# Substitutions in a nanobody against a Zunongwangia phosphohydrolase

The nanobody covers a largely helical surface of a metal-dependent phosphohydrolase from Zunongwangia, where a tyrosine and several aliphatic side chains lie among polar and charged residues. All structures and binding outcomes described here are computed, and none comes from a measurement.

Target sequence: MLIDEVKSYCEELLSSQSCKEMSFHNLEHTRDVVANIKTIGKSMGLSASFMEPVIIAGWFHDTGFLKSYKEHEKYSAVFAYQFLSAKDWPIEKIKIVTNCIQSTHMPQEPCCLEAEVLCDADIFHLGTSKFIGRNQLLRKEWEEKLRQQYGEESWLRLNIQFLSQQHFFTHYGRTILAQGKCQNINFLKNKLIKITKSASAKMKSNCA

Starting nanobody: EVQLVESGGGLVQAGGSLRLSCVASGILDDDNAIAWYRQPPGNERDWVATIYHDLIKYADSVKGRFTVSRDNAKNTLYLQMNSLEPEDTATYYCWDFFKDIWGQGTLVTVSS

Structure prediction before any mutation:
Amino acid sequence: MLIDEVKSYCEELLSSQSCKEMSFHNLEHTRDVVANIKTIGKSMGLSASFMEPVIIAGWFHDTGFLKSYKEHEKYSAVFAYQFLSAKDWPIEKIKIVTNCIQSTHMPQEPCCLEAEVLCDADIFHLGTSKFIGRNQLLRKEWEEKLRQQYGEESWLRLNIQFLSQQHFFTHYGRTILAQGKCQNINFLKNKLIKITKSASAKMKSNCA
Amino acid sequence: EVQLVESGGGLVQAGGSLRLSCVASGILDDDNAIAWYRQPPGNERDWVATIYHDLIKYADSVKGRFTVSRDNAKNTLYLQMNSLEPEDTATYYCWDFFKDIWGQGTLVTVSS
């Protein structure tokens, strides 16, 4: 089965030392995304043949981190092209896979349902109770890979803005995940209010 | 901005040959997967061939008659079309797979 071959190939790539050191974009993230693709597809009654290129795209979508942290989607698409071309897949099907992968680049602008499924699967955690834990892993990874330091307030403001602007594309995303996302936005806003109040009170006492 | 420009189309008798060129603009392009497509009059675009590095694939309908080659010094791909048949009449396009960029096309007419 081609999907089984893709799974084995991508698991080997993502088990490399450089990928193991990533706290967010690691093999477990890729496994979660593939599972999310299947959840979304099952909920929407999508056929196995429709889902095949989407699942393949899910396995490949982060493999480009082996080459570069920035613009990894570009290299992920190249890895998918090379593998699928060697398996003599039709170029039109390969294009569906690579379009899905490239659509995960932020800001997401999927052009077809296949890409919408992958995009929602990639940010699925924004609409679940796993968000807070996953968000801490992303912060750690960005501080290490992008050499940026985030204060608590700036991190909260960044993520409130991101979650508020980011929309799910599929029917499943807009109905099921959107509710969890709204709850996560509220948690971040409440946390920001507490931190801002504490900072304001401290500054007022220092100015006396 | 990256652009693809096809040239070399024209009228040719059945059994004849033509060579099409696809010139890529921009020195920023790495070698990507470039495909030739053709659109027969009143029909949808059909895949003809793809080149990526040294890997070249052809549609069954053109195998043995069409050859793709590359001149990296000129940023140019070629489609050599031999033993042309009236069914090869089409507008021929080149396409950059990863950038999703199409040329404007060049018309090939094969008369019987």

Numbering is sequential along each chain and follows no antibody scheme. In the starting model, binder A33, Y52, F97 and F98 surround target Y81, while binder W47, T50, W95 and F97 meet target I91. Each mutant is built on, and compared with, the best design so far, called the incumbent.

## I to M at position 34

With I to M at position 34 in place, predicted binding stays level. Neither side chain at this CDR1 position makes steady contact with the target, which is consistent with the neutral result. The starting design remains the incumbent.

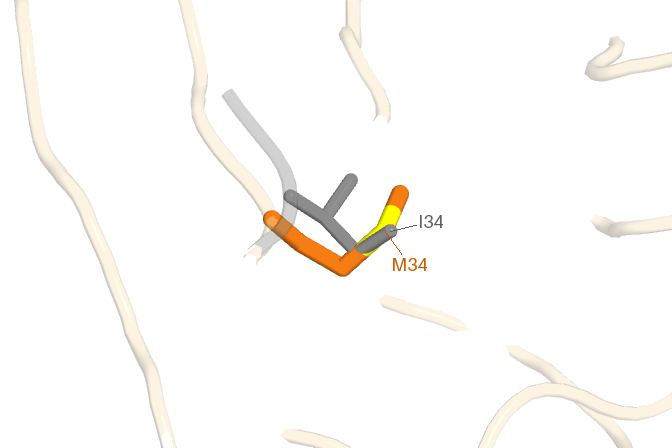
I to M at binder position 34, with no target residue near enough to draw; close-ups show the old side chain in gray, the new one in orange and target residues in blue. The close-ups each come from a single predicted structure, whose polar contacts are dashed; only those that persist from model to model count as bonds in the text.

## K to L at position 57

For K to L at position 57, the computed verdict is a severely impaired binder. In CDR2, K57 forms a salt bridge with target D88 and a hydrogen bond to the backbone of target S85. Leucine can form neither with its side chain, and the nanobody adopts a different pose in which L57 lies against target K74 and Q102. The charged side chain may help to orient the binder. The substitution is discarded.

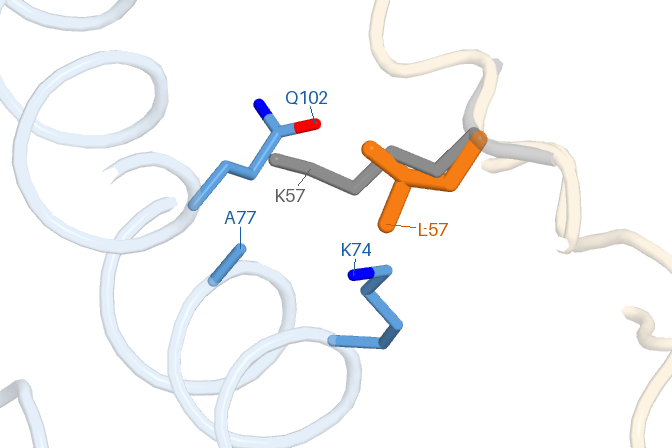
K to L at position 57 with target K74, A77 and Q102, the old binder overlaid on the new pose.

## F to W at position 98

The models indicate that F to W at position 98 would probably improve binding. In CDR3, F98 rests on target A77, V78 and Y81. Tryptophan keeps these contacts and also reaches target T98, so the larger ring plausibly covers more of this mostly nonpolar patch. The W98 mutant becomes the incumbent.

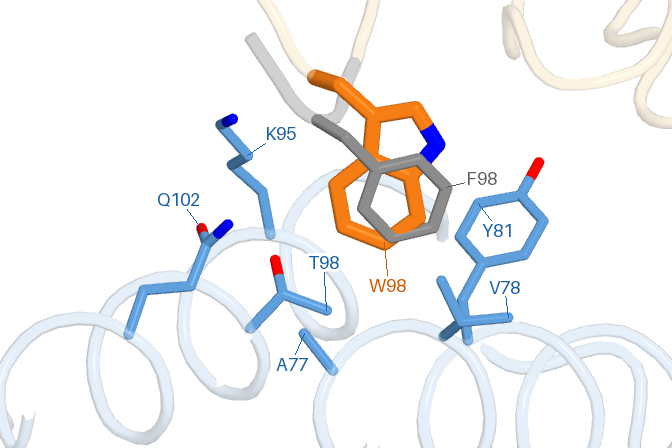
F to W at position 98 beside target A77, V78, Y81, K95, T98 and Q102.

## Y to F at position 52 and K to R at position 57

The mutant with Y to F at position 52 and K to R at position 57 looks, in prediction, neither better nor worse than the incumbent. The pose nevertheless shifts. In CDR2, residue 52 moves from target Y81 to K74, Y75 and V78, and residue 57 gives up target S85 and D88 to lie against Q82.

The framework follows: binder Y37 switches its hydrogen bond from target E92 to Y81, and binder W47 moves from target I91 to Y81 and S85. Binder A33 leaves target Y81. Gains and losses appear to balance, and the pair is not retained.

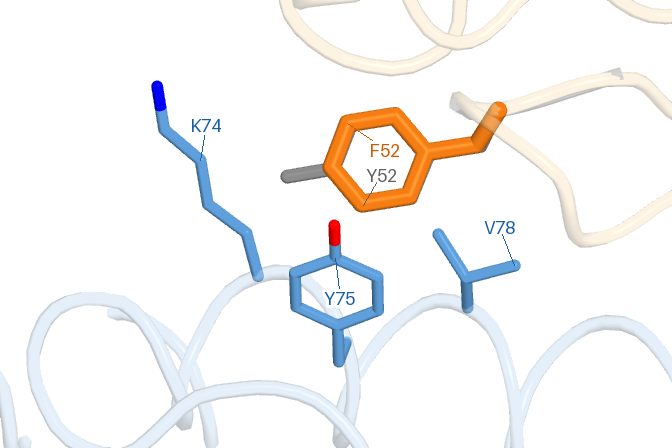
Y to F at position 52 with target K74, Y75 and V78, the old binder overlaid on the new pose.

## Y to L at position 52

As a result of Y to L at position 52, much of the predicted affinity is lost. Leucine still touches target Y81, as tyrosine does. Elsewhere, binder L55 gains contact with target S85, and binder Y37 loses its hydrogen bond to target E92. These small changes explain little of so large a drop, although a branched side chain may be a poor replacement for a flat ring here. The incumbent keeps Y52.

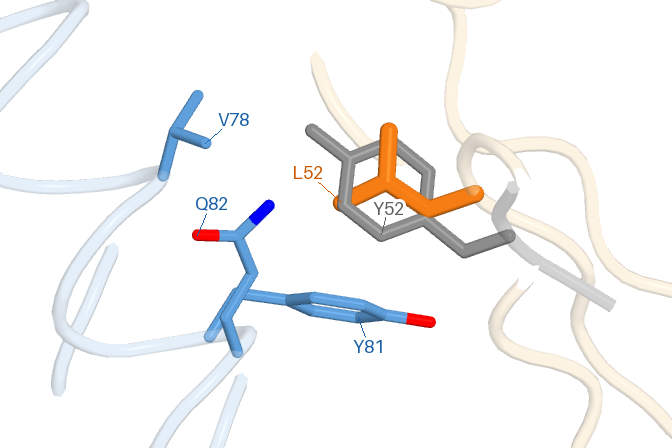
Y to L at position 52 beside target V78, Y81 and Q82.

## I to M at position 34 and Y to F at position 52

With I to M at position 34 and Y to F at position 52 in place, predicted binding rises. M34 again has no steady target contact. F52 keeps the contact with target Y81 and adds target V78, a nonpolar neighbor that may suit a ring without a hydroxyl group. This makes F52 the more obvious contributor, but it is not tested alone on this background and the gain belongs to the pair. The new incumbent carries M34, F52 and W98.

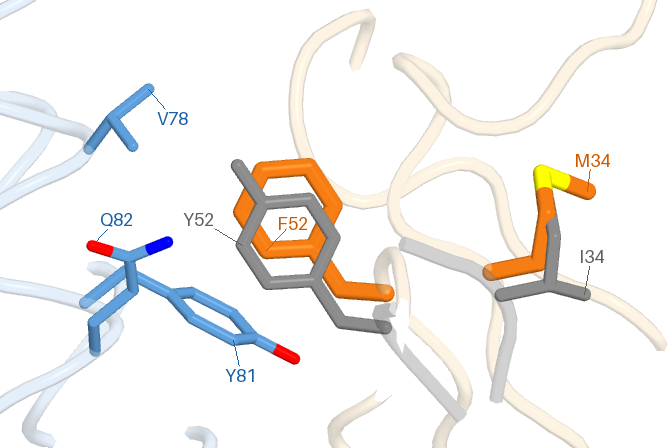
Y to F at position 52 and I to M at position 34, with target V78, Y81 and Q82.

## T to I at position 50 and D to Y at position 100

For T to I at position 50 together with D to Y at position 100, the computed verdict is a greatly weakened binder. In the incumbent, T50 of CDR2 touches target I91 and D100 of CDR3 touches target K95. The mutant cannot be placed reliably on the target, so its contacts are unknown. Added bulk at either position, or removal of a negative charge beside a lysine, could be responsible. Both substitutions are dropped.

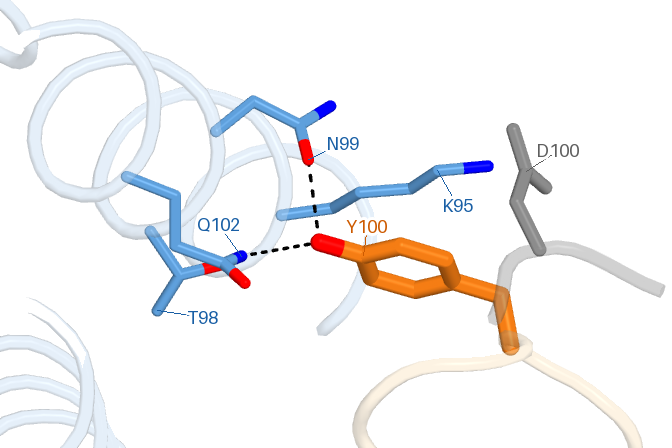
D to Y at position 100 with target K95, T98, N99 and Q102.

## K to N at position 57

The models indicate that K to N at position 57 would probably compromise binding. The salt bridge to target D88 disappears, and N57 lies against target Q82 in a different pose. Asparagine is polar but short and uncharged, so this result and the leucine result suggest a preference for a long, positively charged side chain. The incumbent is unchanged.

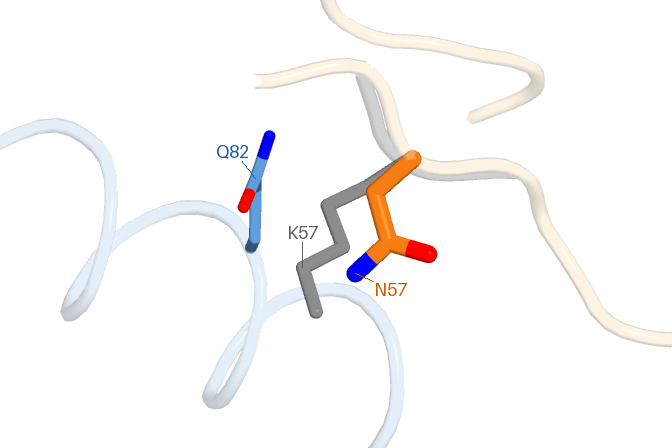
K to N at position 57 with target Q82, the old binder overlaid on the new pose.

## K to N at position 57 and W to F at position 98

The mutant with K to N at position 57 and W to F at position 98 looks, in prediction, like a far worse binder than the incumbent. The pose shifts, with residue 57 again trading target D88 for Q82. Residue 98 leaves target A77, V78, Y81 and T98 for the more polar K74 and Q102.

Binder Y37 releases target E92, hydrogen-bonds to Y81 and presses against Y81 and I91, while binder A33 and W47 lose target Y81 and I91, respectively. The drop exceeds that for N57 alone, suggesting that the smaller ring adds a cost. Neither substitution is kept.

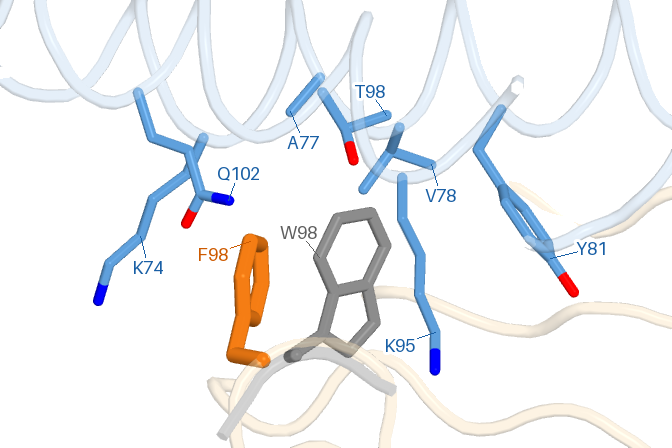
W to F at position 98 with target K74, A77, V78, Y81, K95, T98 and Q102.

## W to F at position 98

As a result of W to F at position 98 alone, predicted affinity declines. Phenylalanine touches the same target residues as tryptophan, A77, V78, Y81 and T98, so the identity of the partners does not explain the loss. The advantage of tryptophan in this pose may lie in how fully it covers them. W98 stays.

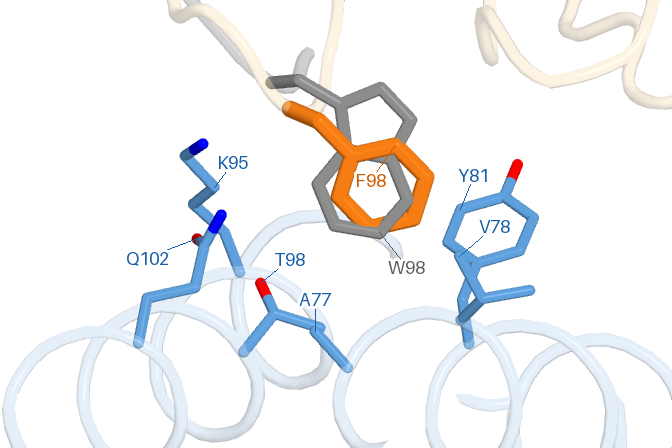
W to F at position 98 beside target A77, V78, Y81, K95, T98 and Q102.

## W to M at position 95 and W to F at position 98

With W to M at position 95 and W to F at position 98 in place, predicted binding falls sharply. In CDR3, M95 keeps the contact with target K95, and F98 keeps its partners while adding a backbone hydrogen bond to target Q102. Binder T50 and K57 gain contacts with target Y81 and S85, respectively, but binder Y37 loses target E92 and binder F97 loses target T98.

The result is worse than for F98 alone, perhaps because shrinking both side chains loosens the packing of CDR3 in this pose. The incumbent stands.

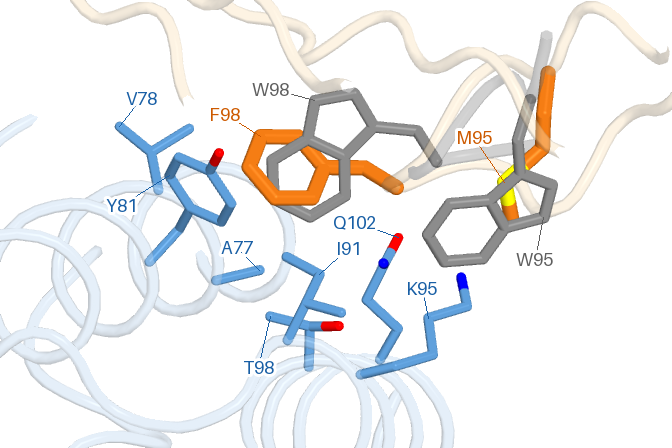
W to F at position 98 and W to M at position 95, with target A77, V78, Y81, I91, K95, T98 and Q102.

## T to Y at position 50

For T to Y at position 50, the computed verdict is a much poorer binder. The compact threonine sits against target I91, whereas the tyrosine mutant yields no trustworthy binding pose. A large ring probably does not fit this part of the interface. The earlier mutant containing I50 is consistent with a size limit, although it also changes position 100. T50 is retained.

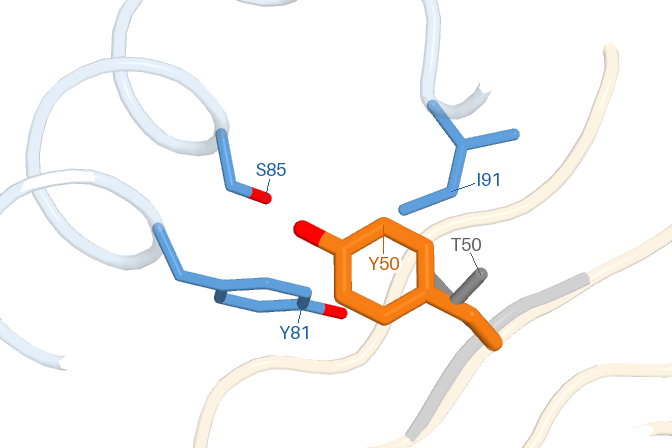
T to Y at position 50 with target Y81, S85 and I91, the mutant overlaid on the earlier design's pose.

## K to R at position 57 and W to M at position 95

The models indicate that K to R at position 57 with W to M at position 95 would probably improve binding. Residue 57 exchanges the salt bridge with target D88 for packing against Q82, and residue 95 leaves target K95 and only grazes Y81 and I91. The pose shifts much as in the earlier R57 mutant. Binder Y37 hydrogen-bonds to target Y81 instead of E92, binder W47 moves from target I91 to S85 and A86, and binder A33 leaves target Y81.

The salt bridge to D88 is therefore dispensable in this model. Arginine may favor the shifted pose and the smaller methionine may ease its fit, but neither is tested alone. Both join M34, F52 and W98 in the new incumbent.

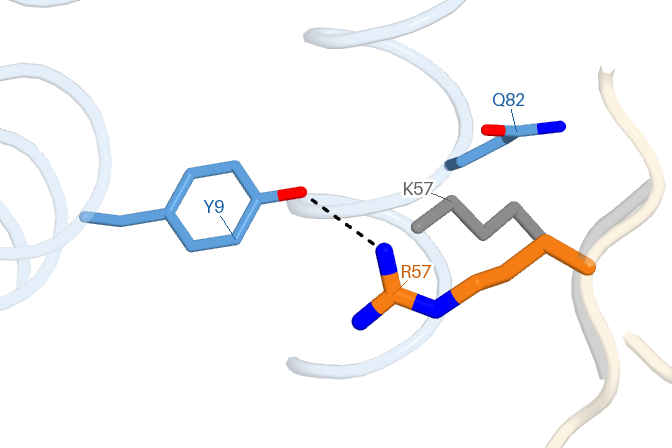
K to R at position 57 with target Y9 and Q82, the old binder overlaid on the new pose.

## F to Y at position 52

The mutant with F to Y at position 52 looks, in prediction, equivalent to the incumbent. In the shifted pose, either ring lies against target K74, Y75 and V78, and the hydroxyl group appears to matter little. The incumbent keeps F52.

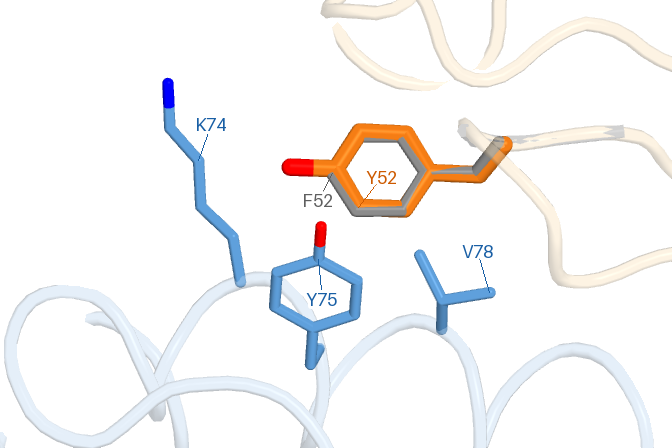
F to Y at position 52 beside target K74, Y75 and V78.

## F to Y at position 52 and W to F at position 98

As a result of F to Y at position 52 and W to F at position 98, predicted affinity is neither gained nor lost. Residue 52 keeps target K74, Y75 and V78, and residue 98 keeps target K74, A77, V78 and Q102. Since Y52 alone is neutral, the smaller ring at position 98 seems to be tolerated here, unlike in the earlier pose. The incumbent is again unchanged.

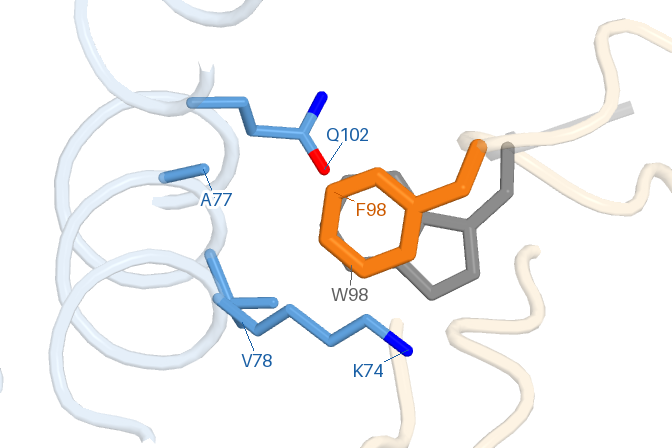
W to F at position 98 beside target K74, A77, V78 and Q102.

## The best design and what the target favors

The best design carries M34, F52, R57, M95 and W98. It is predicted to bind far better than the starting nanobody, and its interface is modelled with confidence.

Final nanobody: EVQLVESGGGLVQAGGSLRLSCVASGILDDDNAMAWYRQPPGNERDWVATIFHDLIRYADSVKGRFTVSRDNAKNTLYLQMNSLEPEDTATYYCMDFWKDIWGQGTLVTVSS

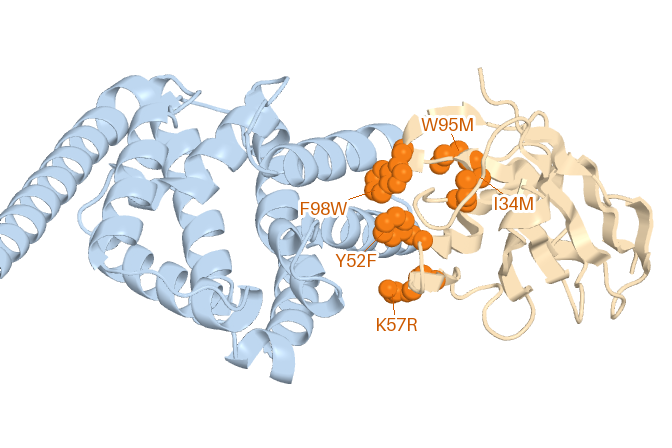
The final complex, with the target in pale blue, the binder in pale orange and side chains that differ from the start as orange spheres.

Target Y81 is central to this interface, contacted by binder A35, T50 and F97 and hydrogen-bonded to binder Y37. Binder F97 also spans target I91, I94, K95 and T98, while binder L55 covers target K67, Y75, V78 and F79. Target Q82 forms hydrogen bonds with binder T50 and the backbone of binder L55. Salt bridges join binder D54 to target K67 and binder D100 to target K95. Of these binder residues, only T50 and D100 are varied, so the importance of the others is inferred from the structure alone.

The predictions favor aromatic rings at binder positions 52 and 98, on either side of target V78. Phenylalanine and tyrosine serve equally at position 52 in the final pose. Tryptophan is the safer choice at position 98, although its advantage appears only in the earlier pose. Position 50 favors the small, polar threonine, and position 57 a long, positively charged residue, with arginine performing best alongside M95 on the M34, F52 and W98 background. The predictions argue against leucine at position 52, leucine or asparagine at position 57, tyrosine at position 50, I50 combined with Y100, and shrinking both CDR3 tryptophans while K57 remains.